Mutating a minibinder against a Kyanoviridae NADAR domain

The binder covers a surface where a lysine- and arginine-rich helical stretch meets loops bearing aromatic and small polar residues. This surface belongs to a NADAR domain-containing protein from unclassified Kyanoviridae.

Target sequence: MKQFTEQNFLEKYNQYVFFYGGFLSNWANTHFLDTRSGTPYNCTEQYMMEKKALLFHDYEIASRIMSKTSPGDQKALGRKVKGFDKSLWDQHARQIVYEGCYYKFTQNEDAYNYLMETNGYLLVEASPTDTVWGVGMGGYEKEIEDPKNWKGTNWLGQVLTELREDIIGKPELIMF

Starting binder, 64 residues: DEEVERLKLRFFLAVMKYYDLESPEEGDEEEALLDEISSLQAQLAARGYNAEKTGDGPKISLAQ

Predicted complex (target, then binder):
Amino acid sequence: MKQFTEQNFLEKYNQYVFFYGGFLSNWANTHFLDTRSGTPYNCTEQYMMEKKALLFHDYEIASRIMSKTSPGDQKALGRKVKGFDKSLWDQHARQIVYEGCYYKFTQNEDAYNYLMETNGYLLVEASPTDTVWGVGMGGYEKEIEDPKNWKGTNWLGQVLTELREDIIGKPELIMF
Amino acid sequence: DEEVERLKLRFFLAVMKYYDLESPEEGDEEEALLDEISSLQAQLAARGYNAEKTGDGPKISLAQ
């Protein structure tokens, strides 16, 4: 299981790719299979929300998430998961997204190629509203260039950066 | 139009905050965001724009 902390990444990287949307987004239309179960997903958001529902044993919501094609609908269902415990979710969320992204980026050539082009940079989700997965600042804010101004923990950027480092130069991991 | 661009940004942000909610316990904030979204939709409609909260994200277009 990966250990994710913002401080380690800011000590290792001093140049950044700010993203919002595109191939790095969990909402990207990047279909993949969980190779353990054979279950298909149409985006990382669907994977994340289904695993959230399963974590809390809400099998009805899990099933409904799998019936939705739009990531906003999948996310809205994930907000309705019964028995949700923030502390428990926060312990699992980054590993779940890492796993979904592993399948996504090793199974989708265009997404993979874009991720590899970011080599050498810390990935930073420039979300003006998400202070957990992003930095709580939009890319249009000049102050985003200085990490001391970030208002979020950038969990998605951490996960993607670690995944890139884990798969770069390892063609045996590629499934396309 | 500067006021229209401010309304578009506020609409975008309200919709993204709505999708950022994580749990059923945030029902009061969800209700407030839906009210704000409706108000912004009406203000944009008054200026000729169709603003929609969709499952693929916020969408704004010129109304016909």
């Amino acid at each position: 299981m990966k250990q994710f902390t913002e401080q380690n990444f800011l000590e290792k990287y001093n140049q950044y790719v700010f993203f919002y949307g595109g191939f790095l987004s969990n909402w990207a239309n990047t279909h993949f299979l969980d190779t353990r179960s054979g279950t298909p997903y149409n985006c990382t958001e669907q994977y994340m929300m289904e695993k959230k529902a399963l974590l809390f044993h809400d099998y009805e919501i899990a099933s409904r998430i799998m019936s939705k094609t739009s990531p906003g609908d999948q996310k809205a269902l994930g907000r309705k998961v019964k028995g949700f415990d923030k502390s428990l979710w926060d312990q699992h969320a980054r590993q779940i997204v890492y796993e979904g992204c592993y399948y996504k980026f090793t199974q989708n050539e265009d997404a993979y190629n874009y991720l590899m082009e970011t080599n050498g940079y810390l990935l930073v989700e420039a979300s003006p509203t998400d202070t957990v997965w992003g930095v709580g600042m939009g890319g249009y804010e000049k102050e985003i260039e200085d990490p001391k101004n970030w208002k979020g923990t950038n969990w998605l950027g951490q996960v993607l950066t670690e995944l890139r480092e884990d798969i770069i130069g390892k063609p045996e991991l590629i499934m396309f | 139009d500067e006021e229209v661009e401010r309304l578009k940004l506020r609409f975008f942000l309200a919709v993204m905050k709505y999708y950022d909610l994580e749990s059923p316990e945030e029902g009061d904030e969800e209700e407030a965001l839906l009210d704000e979204i409706s108000s912004l939709q009406a203000q944009l409609a008054a200026r000729g724009y169709n603003a929609e909260k969709t499952g693929d994200g916020p969408k704004i277009s010129l109304a016909q």

Every structure here is modelled, and every verdict on binding is a prediction drawn from the modelled interface, not a measurement. The binder meets the target through its first helix, the following loop, E30 in its second helix, and a later loop holding G55 and D56. Each mutant is made from, and compared with, the parent, meaning the best design so far.

Does D56E make the binder less effective at binding? No, it is predicted to be about equally effective. The loop aspartate hydrogen-bonds to target S70, whereas the longer glutamate only grazes target W27. Elsewhere, binder M16 settles against target Y20, P128 and T129, while binder F12 leaves Y20. The parent stays.

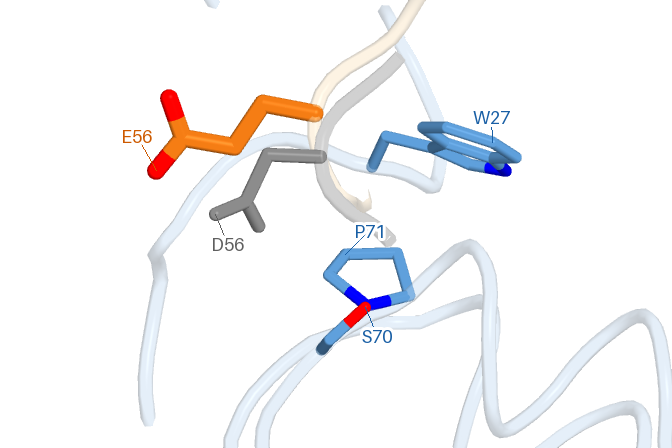
D56E near target W27, S70 and P71, with the old side chain gray, the new one orange and target residues blue. Only one of the repeated predictions is pictured each time, with dashes for its possible hydrogen bonds; the description keeps to bonds found in a majority of the models.

Is Y18W tolerated without loss of affinity? Yes, and predicted affinity even improves. In the first helix, tryptophan keeps tyrosine's packing and backbone hydrogen bond with target R79, but gives up a further hydrogen bond to it. The broader ring may make a better surface for arginine to lie against. Y18W is carried forward.

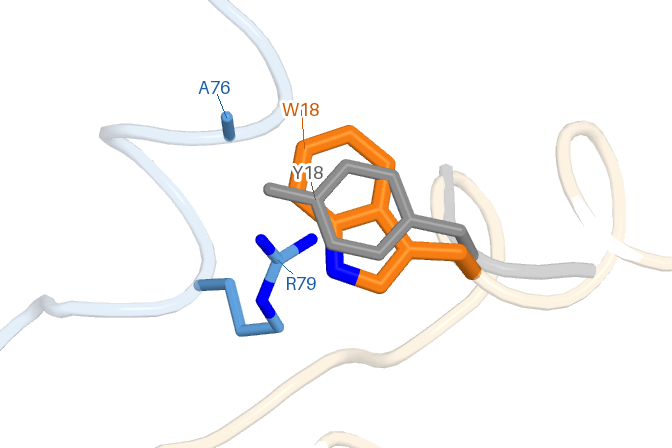
Y18W beside target A76 and R79.

Does binding rise after Y19F? Yes, it rises in the model. Both rings at this first-helix position rest against target W27, G72 and K75, and binder W18 now also reaches target A76. Shedding a hydroxyl with no evident partner may suit this snug spot. The parent now carries Y18W and Y19F.

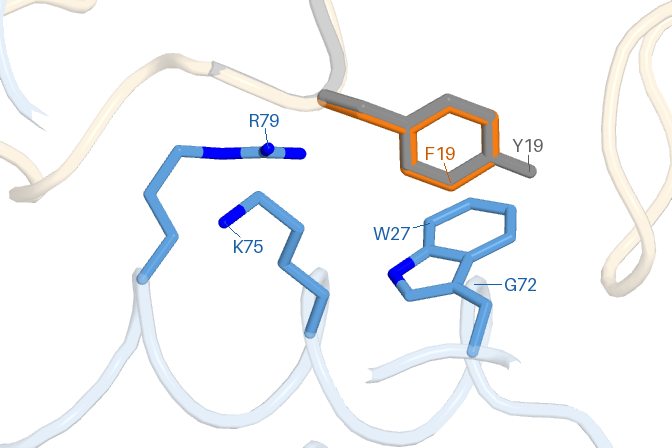
Y19F with target W27, G72, K75 and R79.

Does D56N weaken the binder? No, predicted binding is about the same. The neutral amide loses the hydrogen bond to target S70 and only brushes W27, S70 and P71, while binder W18 slips off target A76. The charge here seems dispensable, but the parent keeps D56.

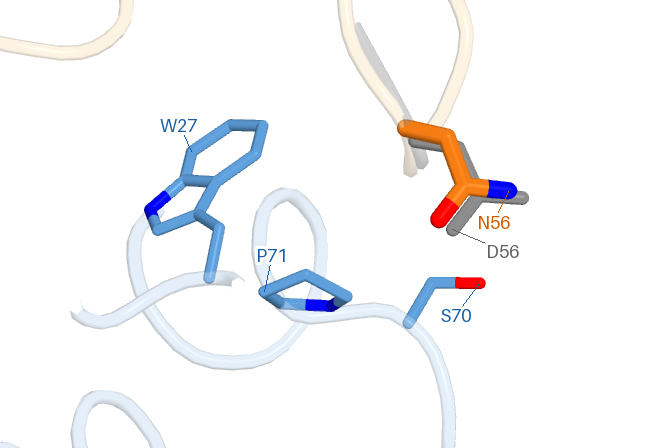
D56N near target W27, S70 and P71.

Can E22D be made without losing affinity? No, predicted affinity drops. Both acids in this loop make a backbone hydrogen bond to target K52. The shorter aspartate escapes the like charge of target D90, but forms its salt bridge with K75 instead of K86. Glutamate's reach to K86 appears to be worth more, and E22 stays.

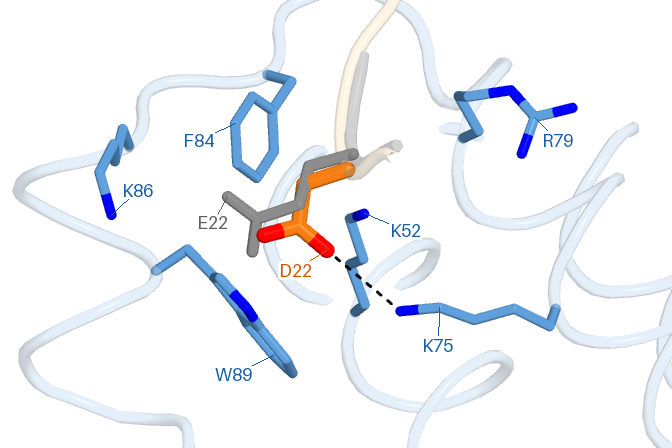
E22D among target K52, K75, R79, F84, K86 and W89.

Does binding rise after S61E? No, the prediction stays essentially flat. This position, in the binder's second strand, makes no lasting contact with the target as either serine or glutamate. The mutation is not kept.

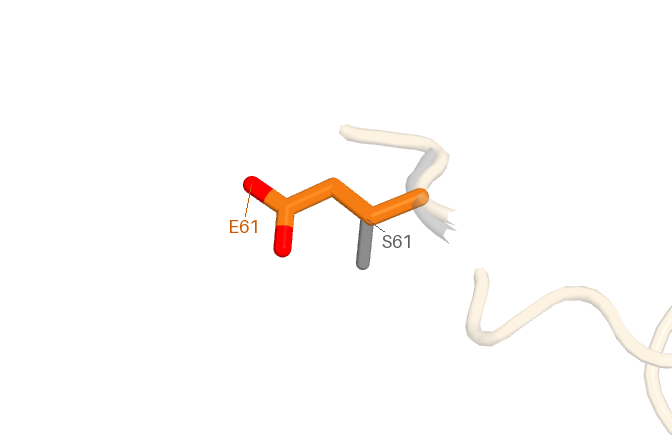
S61E, with no target residue near enough to draw.

Does G55S render the binder less effective? Yes, far less effective by prediction. Serine keeps this loop's backbone-to-backbone hydrogen bond with target G72 and adds a hydrogen bond to S70, though binder W18 loses target A76. The loop may need a backbone shape or close approach that only glycine readily allows, so G55 stays.

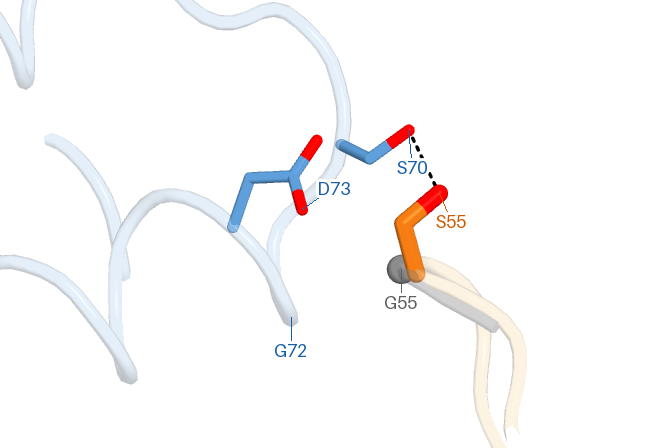
G55S beside target S70, G72 and D73.

Is E22Q tolerated? No, affinity is predicted to fall. Glutamine keeps the length, holds the backbone bond to target K52 and removes the repulsion from D90, but cannot form the salt bridge to K86. Together with E22D, this suggests that the position needs both charge and reach. The parent is unchanged.

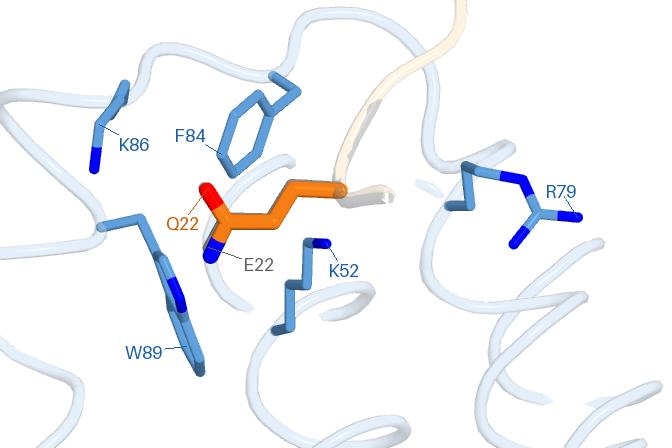
E22Q among target K52, R79, F84, K86 and W89.

Does binding rise after D56A? No, computed binding falls. Alanine loses the hydrogen bond to target S70 and makes only glancing contact with it and W27. Glutamate and asparagine lose that bond without penalty, so a polar side chain may matter more than the bond itself. D56 remains.

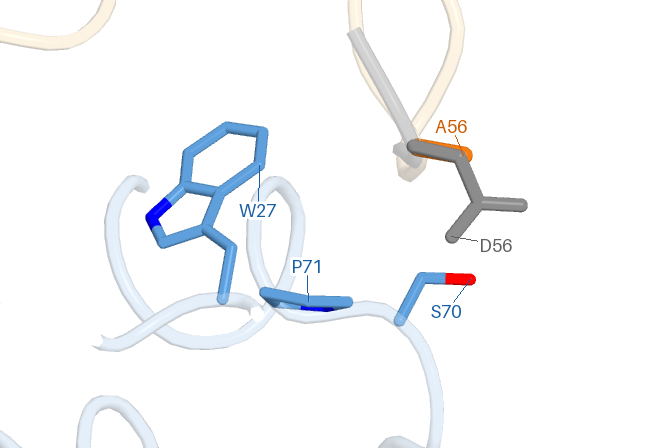
D56A near target W27, S70 and P71.

Does G55K make the binder less effective? Yes, predicted binding is far weaker. Where glycine bonds to the backbone of target G72, lysine leaves the model without a reliable placement, so its contacts cannot be read. As with serine, a side chain seems unwelcome here, and the parent keeps glycine.

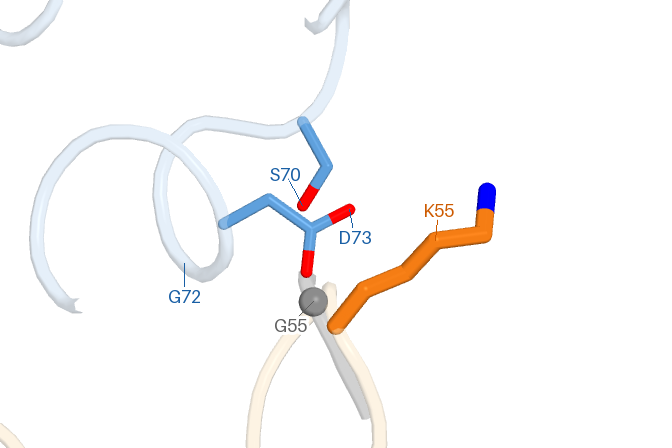
G55K with target S70, G72 and D73.

Is L34D tolerated without loss of affinity? Yes, and modelled affinity improves. Neither leucine nor aspartate at this second-helix position touches the target consistently, so the contacts do not explain the gain. Longer-range attraction to the basic patch is one untested possibility. L34D joins Y18W and Y19F in the parent.

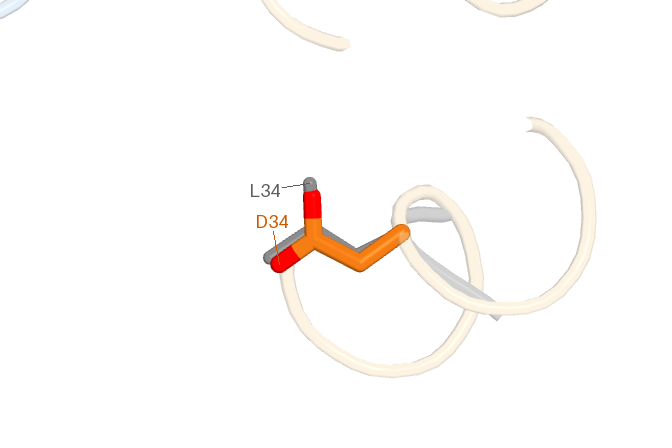
L34D, with no target residue close enough to show.

Does binding rise after D56E in this new parent? No, it again stays about level in the model. Glutamate exchanges the hydrogen bond to target S70 for light contact with W27 and S70, while binder P24 comes to rest on target K80. The parent retains D56.

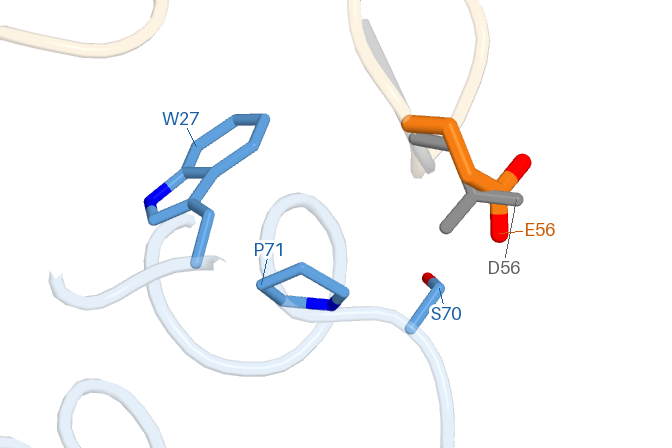
D56E in the later parent, near target W27, S70 and P71.

Does L21F render the binder less effective? Yes, it is predicted to be much less effective. Leucine and phenylalanine in this loop both lie against target R79, so the contacts alone do not account for the loss. The rigid ring may fit poorly around an arginine that binder W18 and E30 also engage. L21 stays.

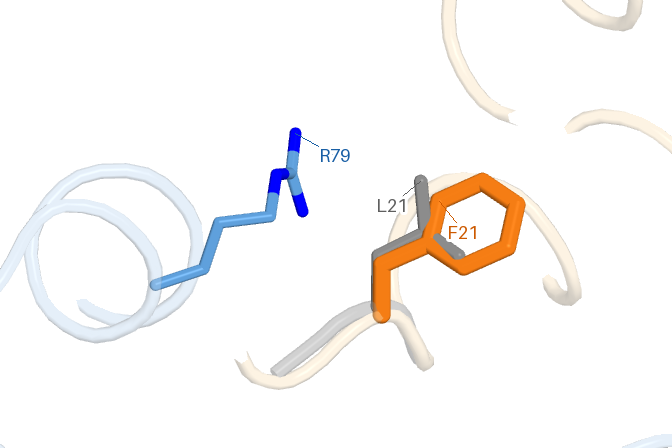
L21F beside target R79.

Does affinity survive L13K? No, the model predicts a loss. Leucine in the first helix sits against target P128, whereas lysine shifts to T129. A compact hydrophobic side chain probably covers the proline ring better than a flexible, charged one. The mutation is dropped.

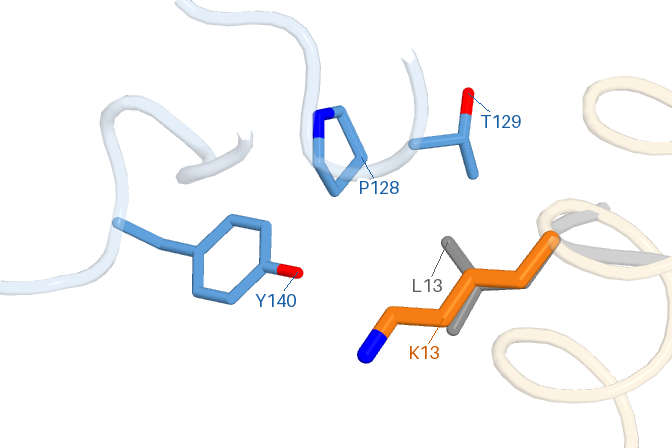
L13K near target P128, T129 and Y140.

Does binding rise after F19L? No, predicted binding falls sharply. Leucine still meets target W27 and G72 and adds K75, while binder E22 and P24 pick up target F84 and K80. Those additions do not compensate, which suggests that a flat aromatic ring fits here in a way leucine cannot. F19 is retained.

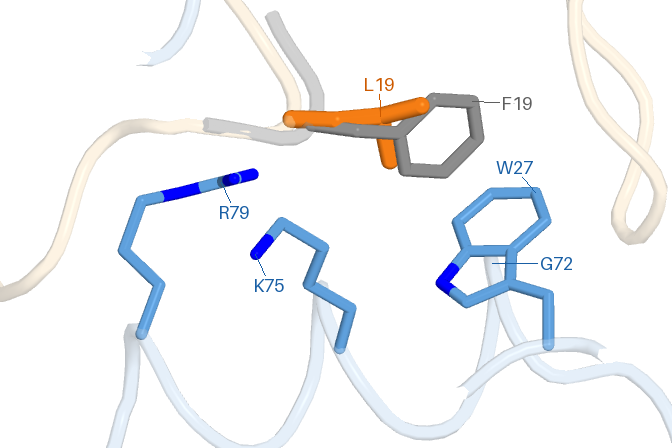
F19L with target W27, G72, K75 and R79.

Does E30I weaken the binder? Yes, greatly, according to the prediction. Glutamate reaches from the second helix to form a salt bridge with target R79. Isoleucine merely leans on that arginine, and binder L21 loses its contact with it. R79 appears to need its charge partner, so E30 stays.

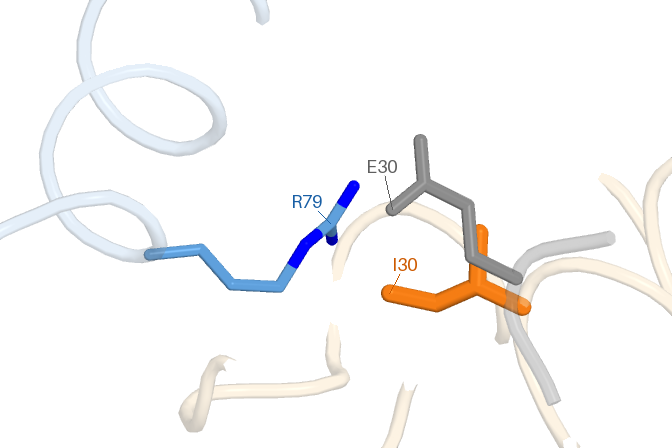
E30I beside target R79.

Is L21V tolerated without loss of affinity? No, the predicted loss is large. Valine still lies against target R79 and adds a backbone hydrogen bond to it, while binder F19 gains target K75 and binder E22 gains F84. These contacts do not explain the drop. Since both a larger and a smaller side chain fare badly, leucine's particular shape probably matters, and it is kept.

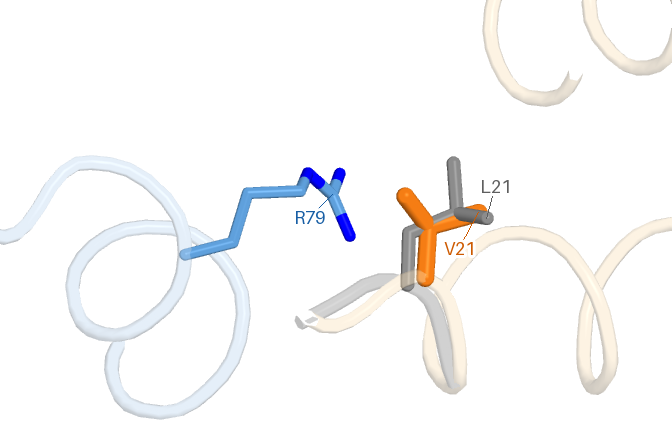
L21V beside target R79.

The best design overall carries Y18W, Y19F and L34D. It is predicted to bind far better than the starting binder, and its interface is modelled with confidence.

Final sequence: DEEVERLKLRFFLAVMKWFDLESPEEGDEEEALDDEISSLQAQLAARGYNAEKTGDGPKISLAQ

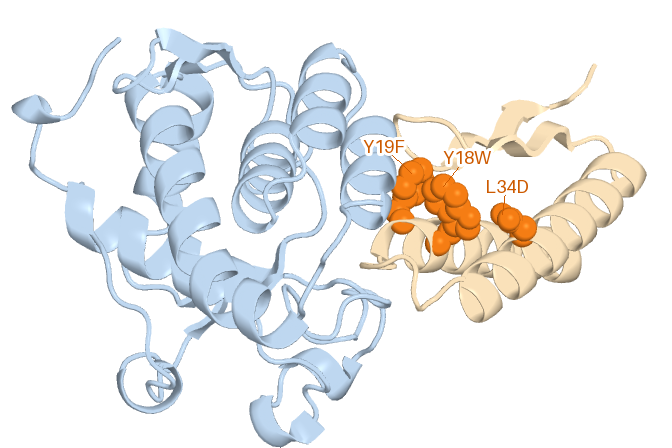
The final complex, with the target pale blue, the binder pale orange and side chains that differ from the start as orange spheres.

The predictions favor a binder that surrounds target R79 with tryptophan at position 18, leucine at 21 and glutamate at 30. They also favor phenylalanine at 19 against target W27 and G72, leucine at 13 against P128, and glutamate at 22 to reach K86. Position 55 is best left as glycine, bonded to the backbone of target G72. Position 56 accepts aspartate, glutamate or asparagine, and, away from the interface, aspartate is preferred to leucine at 34. Binder F12, K17, D20 and S23 also touch the target, but their preferences are untested.

The changes to avoid, by these predictions, are adding a side chain at 55, resizing L21, losing the ring at 19, removing the charge at 22 or 30, shortening E22, and placing lysine at 13 or alanine at 56. An extra hydrogen bond or packing contact is no guarantee of better predicted binding on this surface.